A glutamate, the last of three acidic residues in a row and the neighbor of a lysine, marks this site on the bacterial large ribosomal subunit protein uL22. The binder is an antibody Fv, with its heavy chain (HC) and light chain (LC) each numbered sequentially. All structures and effects here are computed by a model, and none is measured.

Target: MEVKAIVKTVRVTPRKARLVLDEIRGLDVDHAAAILRYTPNSASKVIAKVLDSAIANATNNHQLDEEKLYISACYADEGVTMKRFRPRAKGSAAPIMKRTSHITVVVSERA

Starting design: VH: EVQLQQSGPELEKPGASVKISCKASGYIFTFHRMNWVKQSNGKSLEWIGNIFPLLDLTSYNQKFKGRATLTVDKSSSTAYMQLKSLTSEDSAVYYCARKDLPIGSIAYWGQGTTLTVSS VL: DIQMTQSPASLSASVGETVTITCRASKNVGNDLAWYQQKQGKSPQLLVYNANSLFEGVPSRFSGSGSGTQFSLKINSLQPEDFGSYYCQHRYSSPRTFGGGTKLEIK

Here is the predicted structure of the unmutated complex.
């Protein structure tokens, strides 16, 4: 049985998210949670919240055994790209592009 | 070396509450679930539940849900088990215990805490 | 919950004998089975994990076998330090239930 959590349109690039997700794919959820807390970047904080939600859903809603939970799948999809303008000294603004991601974490019990 | 040092023996009356402590050393406390096990009459072993200190996530044996409360103090690397509404059937030895992560079975045990509930 | 039935409940044996303790699970638990030894007044100690793997430091006279619903712990050539209680425990699902125990006493 697979249980997932998704967060949409987070201000983390898909590339940065994928680097962190690659570190935790296939790990026990306790081990992955520890890695995410000790990896100091914005992607890790977002992914930790998604993982926490997946664990809570698995244990509270599906009565799965948290000691057997592992990350069976995790991925980042490209979200919308938001356009922002940064003020400049001459009164003009320069566009900046803010990529977003949809982050999915799937947990399952080990066989 | 993993060490789990439990608090001393407890004597309580029916209806009271008790809180047993387990101080951990020799590993990163927040990375490992702490299990609690009851041993009745020097024989019967029952798993009470566990807590993952990093996330404060608890899992309980349904038999103990509502009566047992598992907590941690991360700063002192100490886990706690509280039992409420004690009866003489709660008289037992209580262990904290941790599994060996690669092995997946409990490998490290506290020395046990004897609880006596006099009726 | 998965029930773990141990037999015998008690067993008397002499030093040097070979004994076998069995454990039956009410559901298939695969190889998710551990054996514990508990000497009087002490905490349980892990002997066997994954049904047949010896924990570090456990003498080779101990062996575990079985899978699914039927498991055995065999102790060859009993030593004085082997007397005590033995428990199986599954880790297939929550809650992790224990067997009722087998008390091994000196004859």
């Amino acid at each position: 049985m697979e249980v997932k959590a998704i967060v949409k349109t987070v201000r983390v690039t898909p590339r940065k998210a994928r680097l962190v997700l690659d570190e935790i794919r296939g790990l026990d959820v306790d081990h992955a949670a520890a890695i995410l807390r000790y990896t100091p970047n914005s992607a890790s904080k977002v992914i930790a919240k998604v993982l926490d939600s997946a664990i809570a859903n698995a244990t509270n809603n599906h009565q799965l055994d948290e000691e057997k939970l592992y990350i069976s799948a995790c991925y980042a999809d490209e979200g919308v790209t938001m356009k922002r303008f940064r003020p400049r000294a001459k009164g003009s603004a320069a566009p900046i592009m803010k990529r977003t991601s949809h982050i999915t974490v799937v947990v399952s019990e080990r066989a | 070396e993993v060490q789990l040092q439990q608090s001393g023996p407890e004597l309580e009356k029916p209806g009271a509450s008790v809180k047993i402590s387990c101080k951990a050393s020799g590993y990163i406390f927040t990375f490992h679930r702490m299990n609690w096990v009851k041993q009745s009459n020097g024989k019967s072993l029952e798993w009470i539940g566990n807590i993952f200190p990093l996330l404060d996530l608890t899992s309980y044996n349904q038999k103990f849900k509502g009566r047992a409360t598992l907590t941690v103090d991360k700063s002192s690397s100490t886990a706690y088990m509280q039992l409420k509404s004690l009866t003489s059937e709660d008289s037992a030895v209580y262990y904290c215990a941790r599994k060996d992560l690669p092995i997946g079975s409990i490998a490290y045990w506290g020395q046990g805490t004897t609880l006596t509930v006099s009726s | 919950d998965i029930q773990m039935t141990q037999s015998p409940a008690s067993l008397s044996a002499s030093v040097g004998e070979t004994v076998t303790i069995t454990c039956r699970a009410s559901k298939n638990v695969g190889n998710d089975l551990a054996w514990y030894q508990q000497k009087q007044g002490k905490s349980p100690q892990l002997l066997v994990y994954n049904a047949n793997s010896l924990f570090e430091g456990v003498p080779s006279r101990f062996s575990g076998s079985g899978s699914g619903t039927q498991f055995s712990l065999k102790i060859n050539s009993l030593q004085p330090e082997d007397f005590g209680s033995y428990y199986c425990q599954h880790r297939y699902s929550s809650p992790r239930t224990f067997g009722g125990g087998t008390k091994l006493e000196i004859k």

## Variant 1

What does HC G104K + LC D32E do to the starting design?

Predicted binding is improved, making this the current lead. LC Glu32 keeps the aspartate's salt bridge to target Lys68, position 104 has no steady contact before or after, and HC Arg33 stops packing on target Asp30. These contacts do not explain the gain.

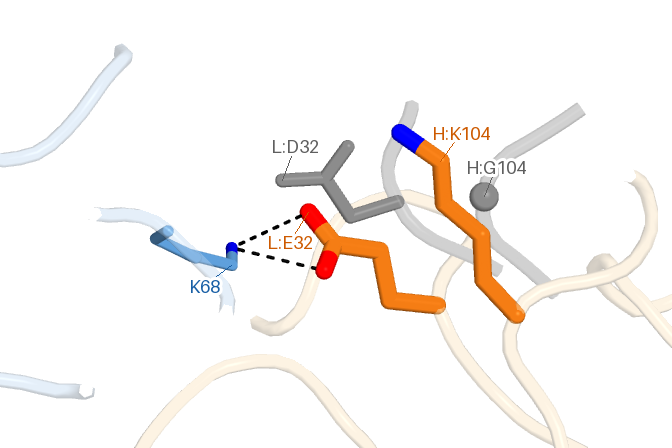
LC D32E and HC G104K with target Lys68; close-ups show old side chains gray, new ones orange and target residues blue. Each close-up shows one of several predicted models, with close polar atoms joined by dashes; the discussion ignores those that don't recur across predictions.

## Variant 2

How does HC L55V, in CDR-H2, compare with the current lead?

Predicted binding is unchanged, so the lead stays. Valine packs on target Ala33 as leucine does, suggesting that either aliphatic side chain suits this small helix residue.

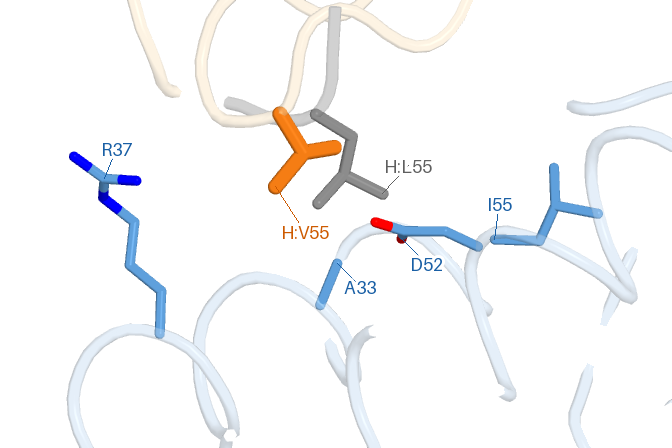
HC L55V with target Ala33, Arg37, Asp52 and Ile55.

## Variant 3

What follows from HC L55Y + K99T?

This variant ranks lower and is dropped. It cannot be placed reliably on the target. Tyrosine may crowd target Ala33, while threonine lacks the charge for HC Lys99's salt bridge to target Glu67; either could be responsible.

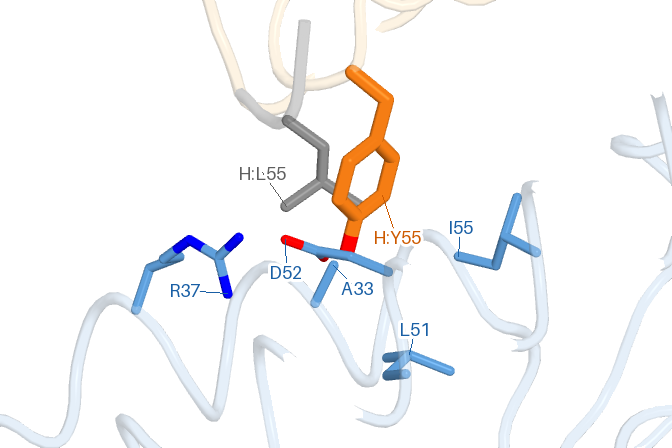
HC L55Y with target Ala33, Arg37, Leu51, Asp52 and Ile55.

## Variant 4

How does HC N50W fare?

The predicted effect is negative, and asparagine stays. In the lead, HC Asn50 hydrogen-bonds to target Glu66 and Glu67. The new pose is uncertain, but a bulky indole probably fits poorly between these carboxylates.

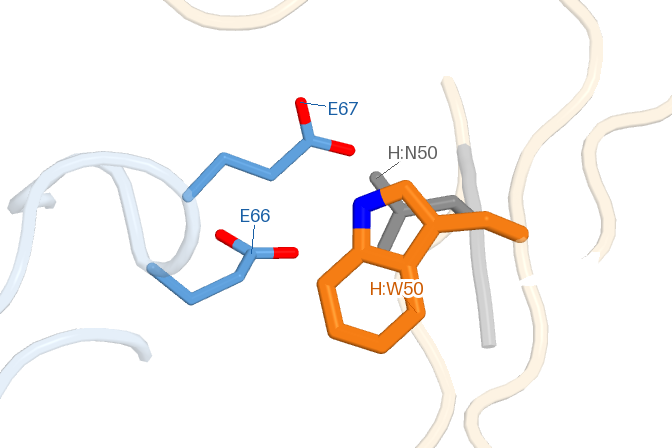
HC N50W with target Glu66 and Glu67.

## Variant 5

What about LC R96P, in CDR-L3?

Predicted binding is sharply reduced, and the edit is discarded. LC Arg96 forms salt bridges with target Asp65 and Glu67. Proline has no charge and constrains the backbone, which may be why no dependable pose emerges.

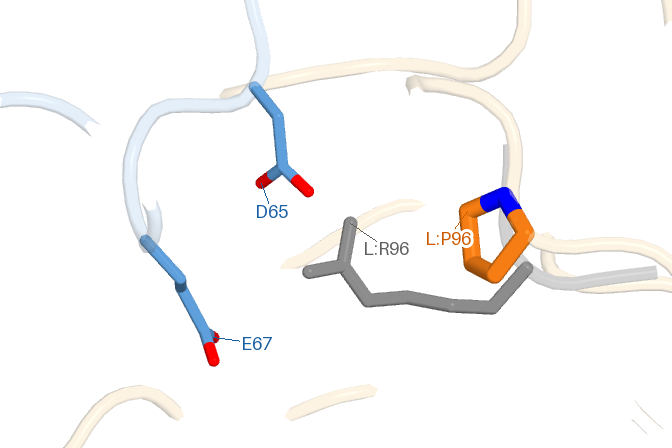
LC R96P with target Asp65 and Glu67.

## Variant 6

What happens with HC S59H?

The variant ranks level with the lead, which stands. Like serine, histidine hydrogen-bonds to target Glu66 and lies against it, so this position seems to have room for a larger polar group.

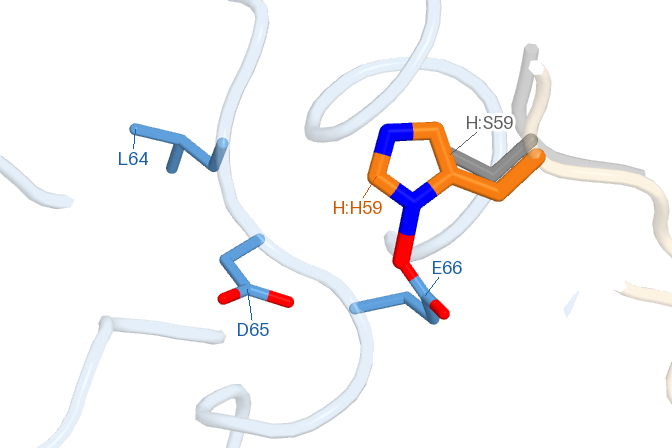
HC S59H with target Leu64, Asp65 and Glu66.

## Variant 7

Where does HC L54D + LC R91L rank?

Predicted binding is unchanged, and neither edit is adopted here. HC Leu54 packs on target Ala33, Ala34 and Arg37; aspartate gives up the alanines but adds a salt bridge to Arg37, perhaps an even trade. LC Arg91 only grazes target Asp65 and Lys68, and leucine makes no lasting contact.

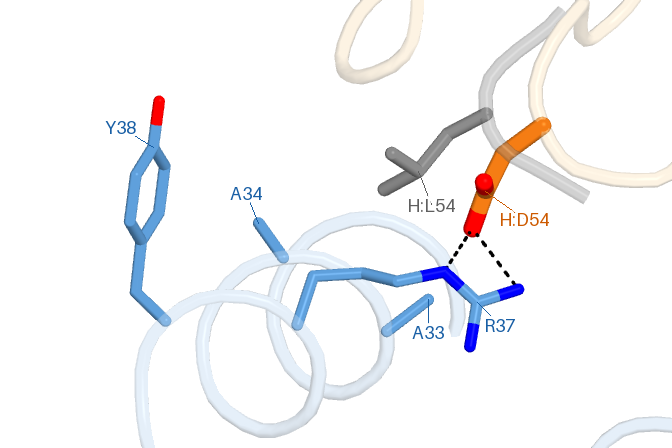
HC L54D with target Ala33, Ala34, Arg37 and Tyr38.

## Variant 8

What comes of HC L55G + LC S94F?

The pair ranks far lower and is set aside, with its pose unresolved. Glycine removes the side chain resting on target Ala33. Phenylalanine puts a large nonpolar ring where serine skims target Asp65 and Glu66. Both are plausible causes.

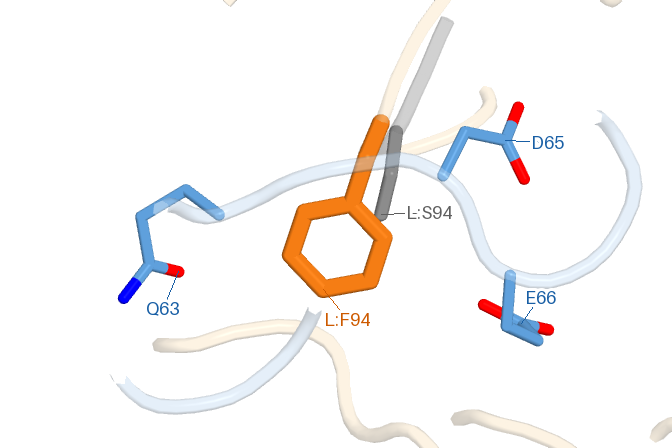
LC S94F with target Gln63, Asp65 and Glu66.

## Variant 9

What is the effect of LC G30N + R91L?

Predicted binding is greatly improved, and this becomes the current lead. Where glycine has no steady contact, LC Asn30 hydrogen-bonds to the backbone of target Ala111, while LC Leu91 loses arginine's faint contacts. Elsewhere, HC Arg33 packs on target Asp30 again and HC Lys104 gains a salt bridge to target Asp28.

Some contacts disappear, including LC Glu32 with target Lys68 and HC Ser59's hydrogen bond to target Glu66. The new bonds may explain the gain, but neither edit is tested alone.

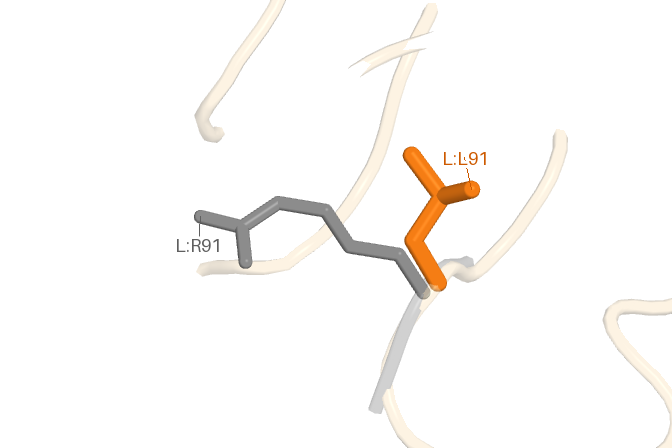
LC R91L, with the old binder laid onto the new pose and no target residue near enough to draw.

## Variant 10

How does HC L57K affect the design?

Predicted binding is reduced, so leucine remains. It lightly brushes target Ile55 and Glu66, whereas lysine packs on Glu66 without forming a salt bridge. HC Arg33 loses its own packing on Glu66, hinting that the two cations compete.

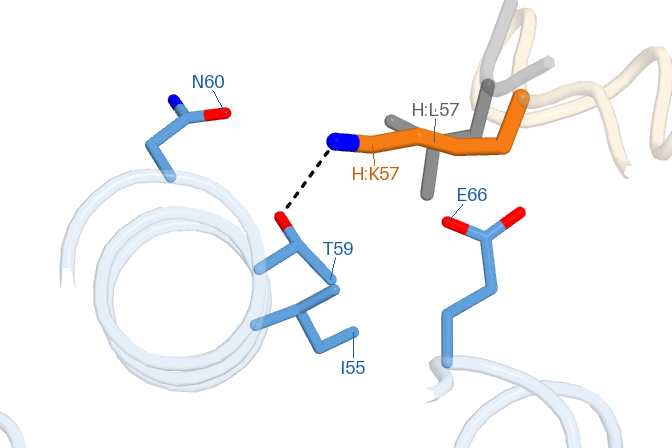
HC L57K with target Ile55, Thr59, Asn60 and Glu66.

## Variant 11

What does HC P102L do in CDR-H3?

The predicted effect is positive, and the edit joins the lead. Proline has no consistent contact, while leucine reaches target His31. Nonpolar packing against this helix residue is a likely source of the gain.

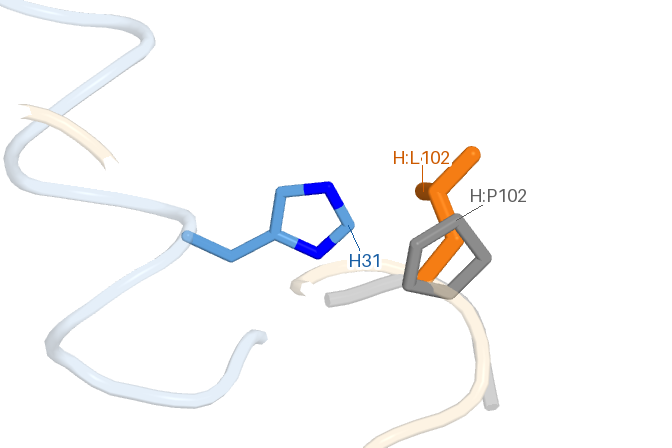
HC P102L with target His31.

## Variant 12

How does LC V29I compare?

There is no appreciable change in predicted binding, and valine stays. Neither side chain engages the target steadily, so the extra carbon seems to matter little.

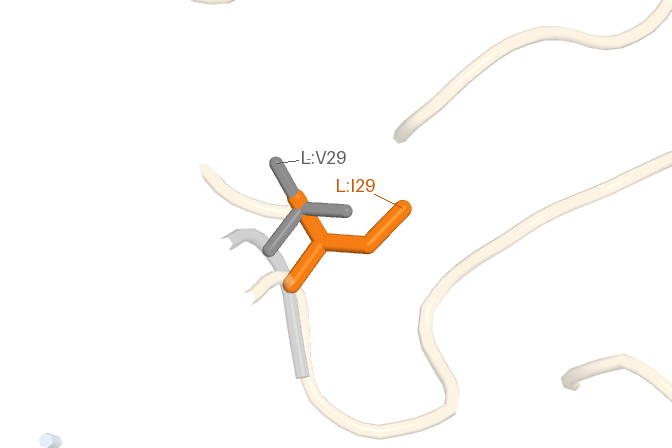
LC V29I, with no target residue near enough to draw.

## Variant 13

What results from HC L57F + LC N30I?

The variant ranks lower and is not kept. HC Leu57 packs on target Glu66 in this lead, and phenylalanine shifts to target Ile55. LC Ile30 cannot make asparagine's side-chain hydrogen bond to target Ala111, although LC Tyr92 picks one up. Some HC packing on target Ala33, Arg37 and Tyr38 also goes. The edits' separate shares are unknown.

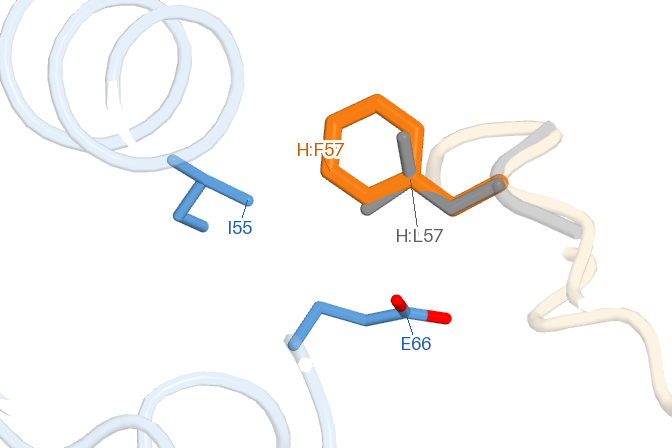
HC L57F with target Ile55 and Glu66.

## Variant 14

What happens with LC R96K?

Predicted binding holds steady, and the lead keeps arginine. Lysine retains the salt bridge to target Glu67 but not to Asp65, and LC Tyr92 loses its backbone hydrogen bond to target Lys68. Taken with the proline result, this suggests that a positive charge facing Glu67 is what counts.

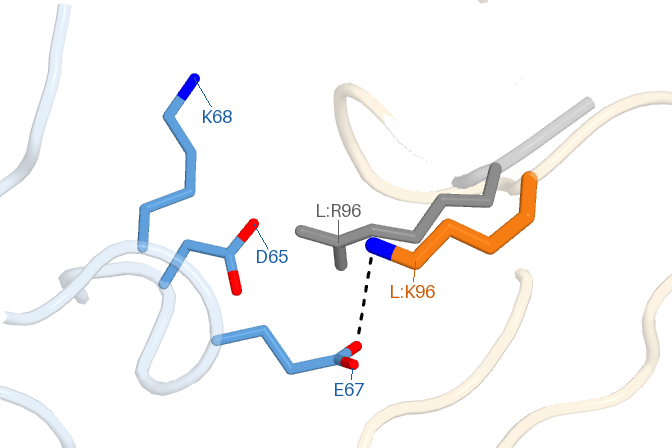
LC R96K with target Asp65, Glu67 and Lys68.

## Variant 15

How does HC L101I fare?

It ranks about even, leaving the lead as it is. Both isomers pack on target Asp30 and His31, so this surface appears indifferent to where the side chain branches.

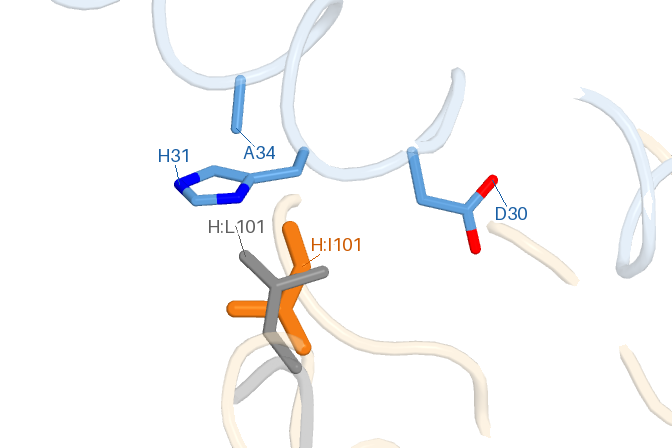
HC L101I with target Asp30, His31 and Ala34.

## Variant 16

What does HC I103L do?

This variant ranks higher and takes the lead. Neither residue has a stable target contact, and some HC packing on target Ala33, Arg37 and Tyr38 is lost. The contacts leave the gain unexplained.

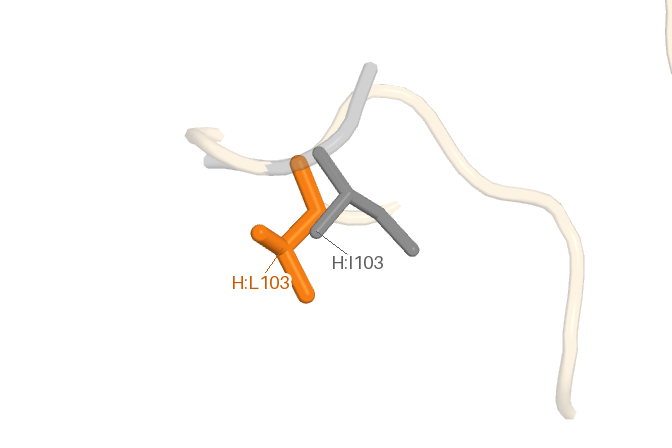
HC I103L, with no target residue near enough to draw.

## What the target wants

The best design carries HC P102L + I103L + G104K and LC G30N + D32E + R91L. Its predicted binding is greatly improved over the start, and its interface is modelled with confidence.

Final design: VH: EVQLQQSGPELEKPGASVKISCKASGYIFTFHRMNWVKQSNGKSLEWIGNIFPLLDLTSYNQKFKGRATLTVDKSSSTAYMQLKSLTSEDSAVYYCARKDLLLKSIAYWGQGTTLTVSS VL: DIQMTQSPASLSASVGETVTITCRASKNVNNELAWYQQKQGKSPQLLVYNANSLFEGVPSRFSGSGSGTQFSLKINSLQPEDFGSYYCQHLYSSPRTFGGGTKLEIK

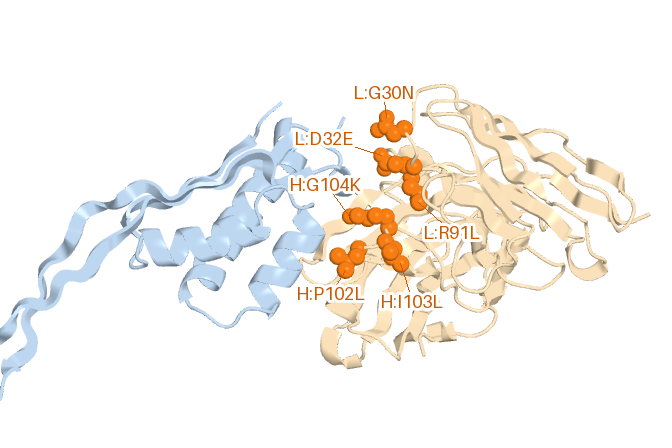
The final complex, with the target pale blue, the binder pale orange and side chains that differ from the start as orange spheres.

The predictions favor positive and polar side chains around target Asp65, Glu66 and Glu67. HC Arg33, HC Lys99 and LC Arg96 all form salt bridges with Glu67, and HC Asn50 hydrogen-bonds to it. Lysine also serves at LC 96. At the edges, the favored design pairs HC Lys104 with target Asp28 and LC Asn30 with the Ala111 backbone.

The target helix from Asp30 to Tyr38 takes mostly nonpolar partners: HC Phe31, Phe52 and Leu54, leucine or valine at HC 55, leucine or isoleucine at HC 101, and leucine at HC 102. Leucine is also preferred at HC 103, without touching the target steadily.

The predictions argue against tryptophan at HC 50, proline at LC 96 and lysine at HC 57. Judged only as pairs, HC L55Y + K99T, HC L55G + LC S94F and HC L57F + LC N30I are also best avoided.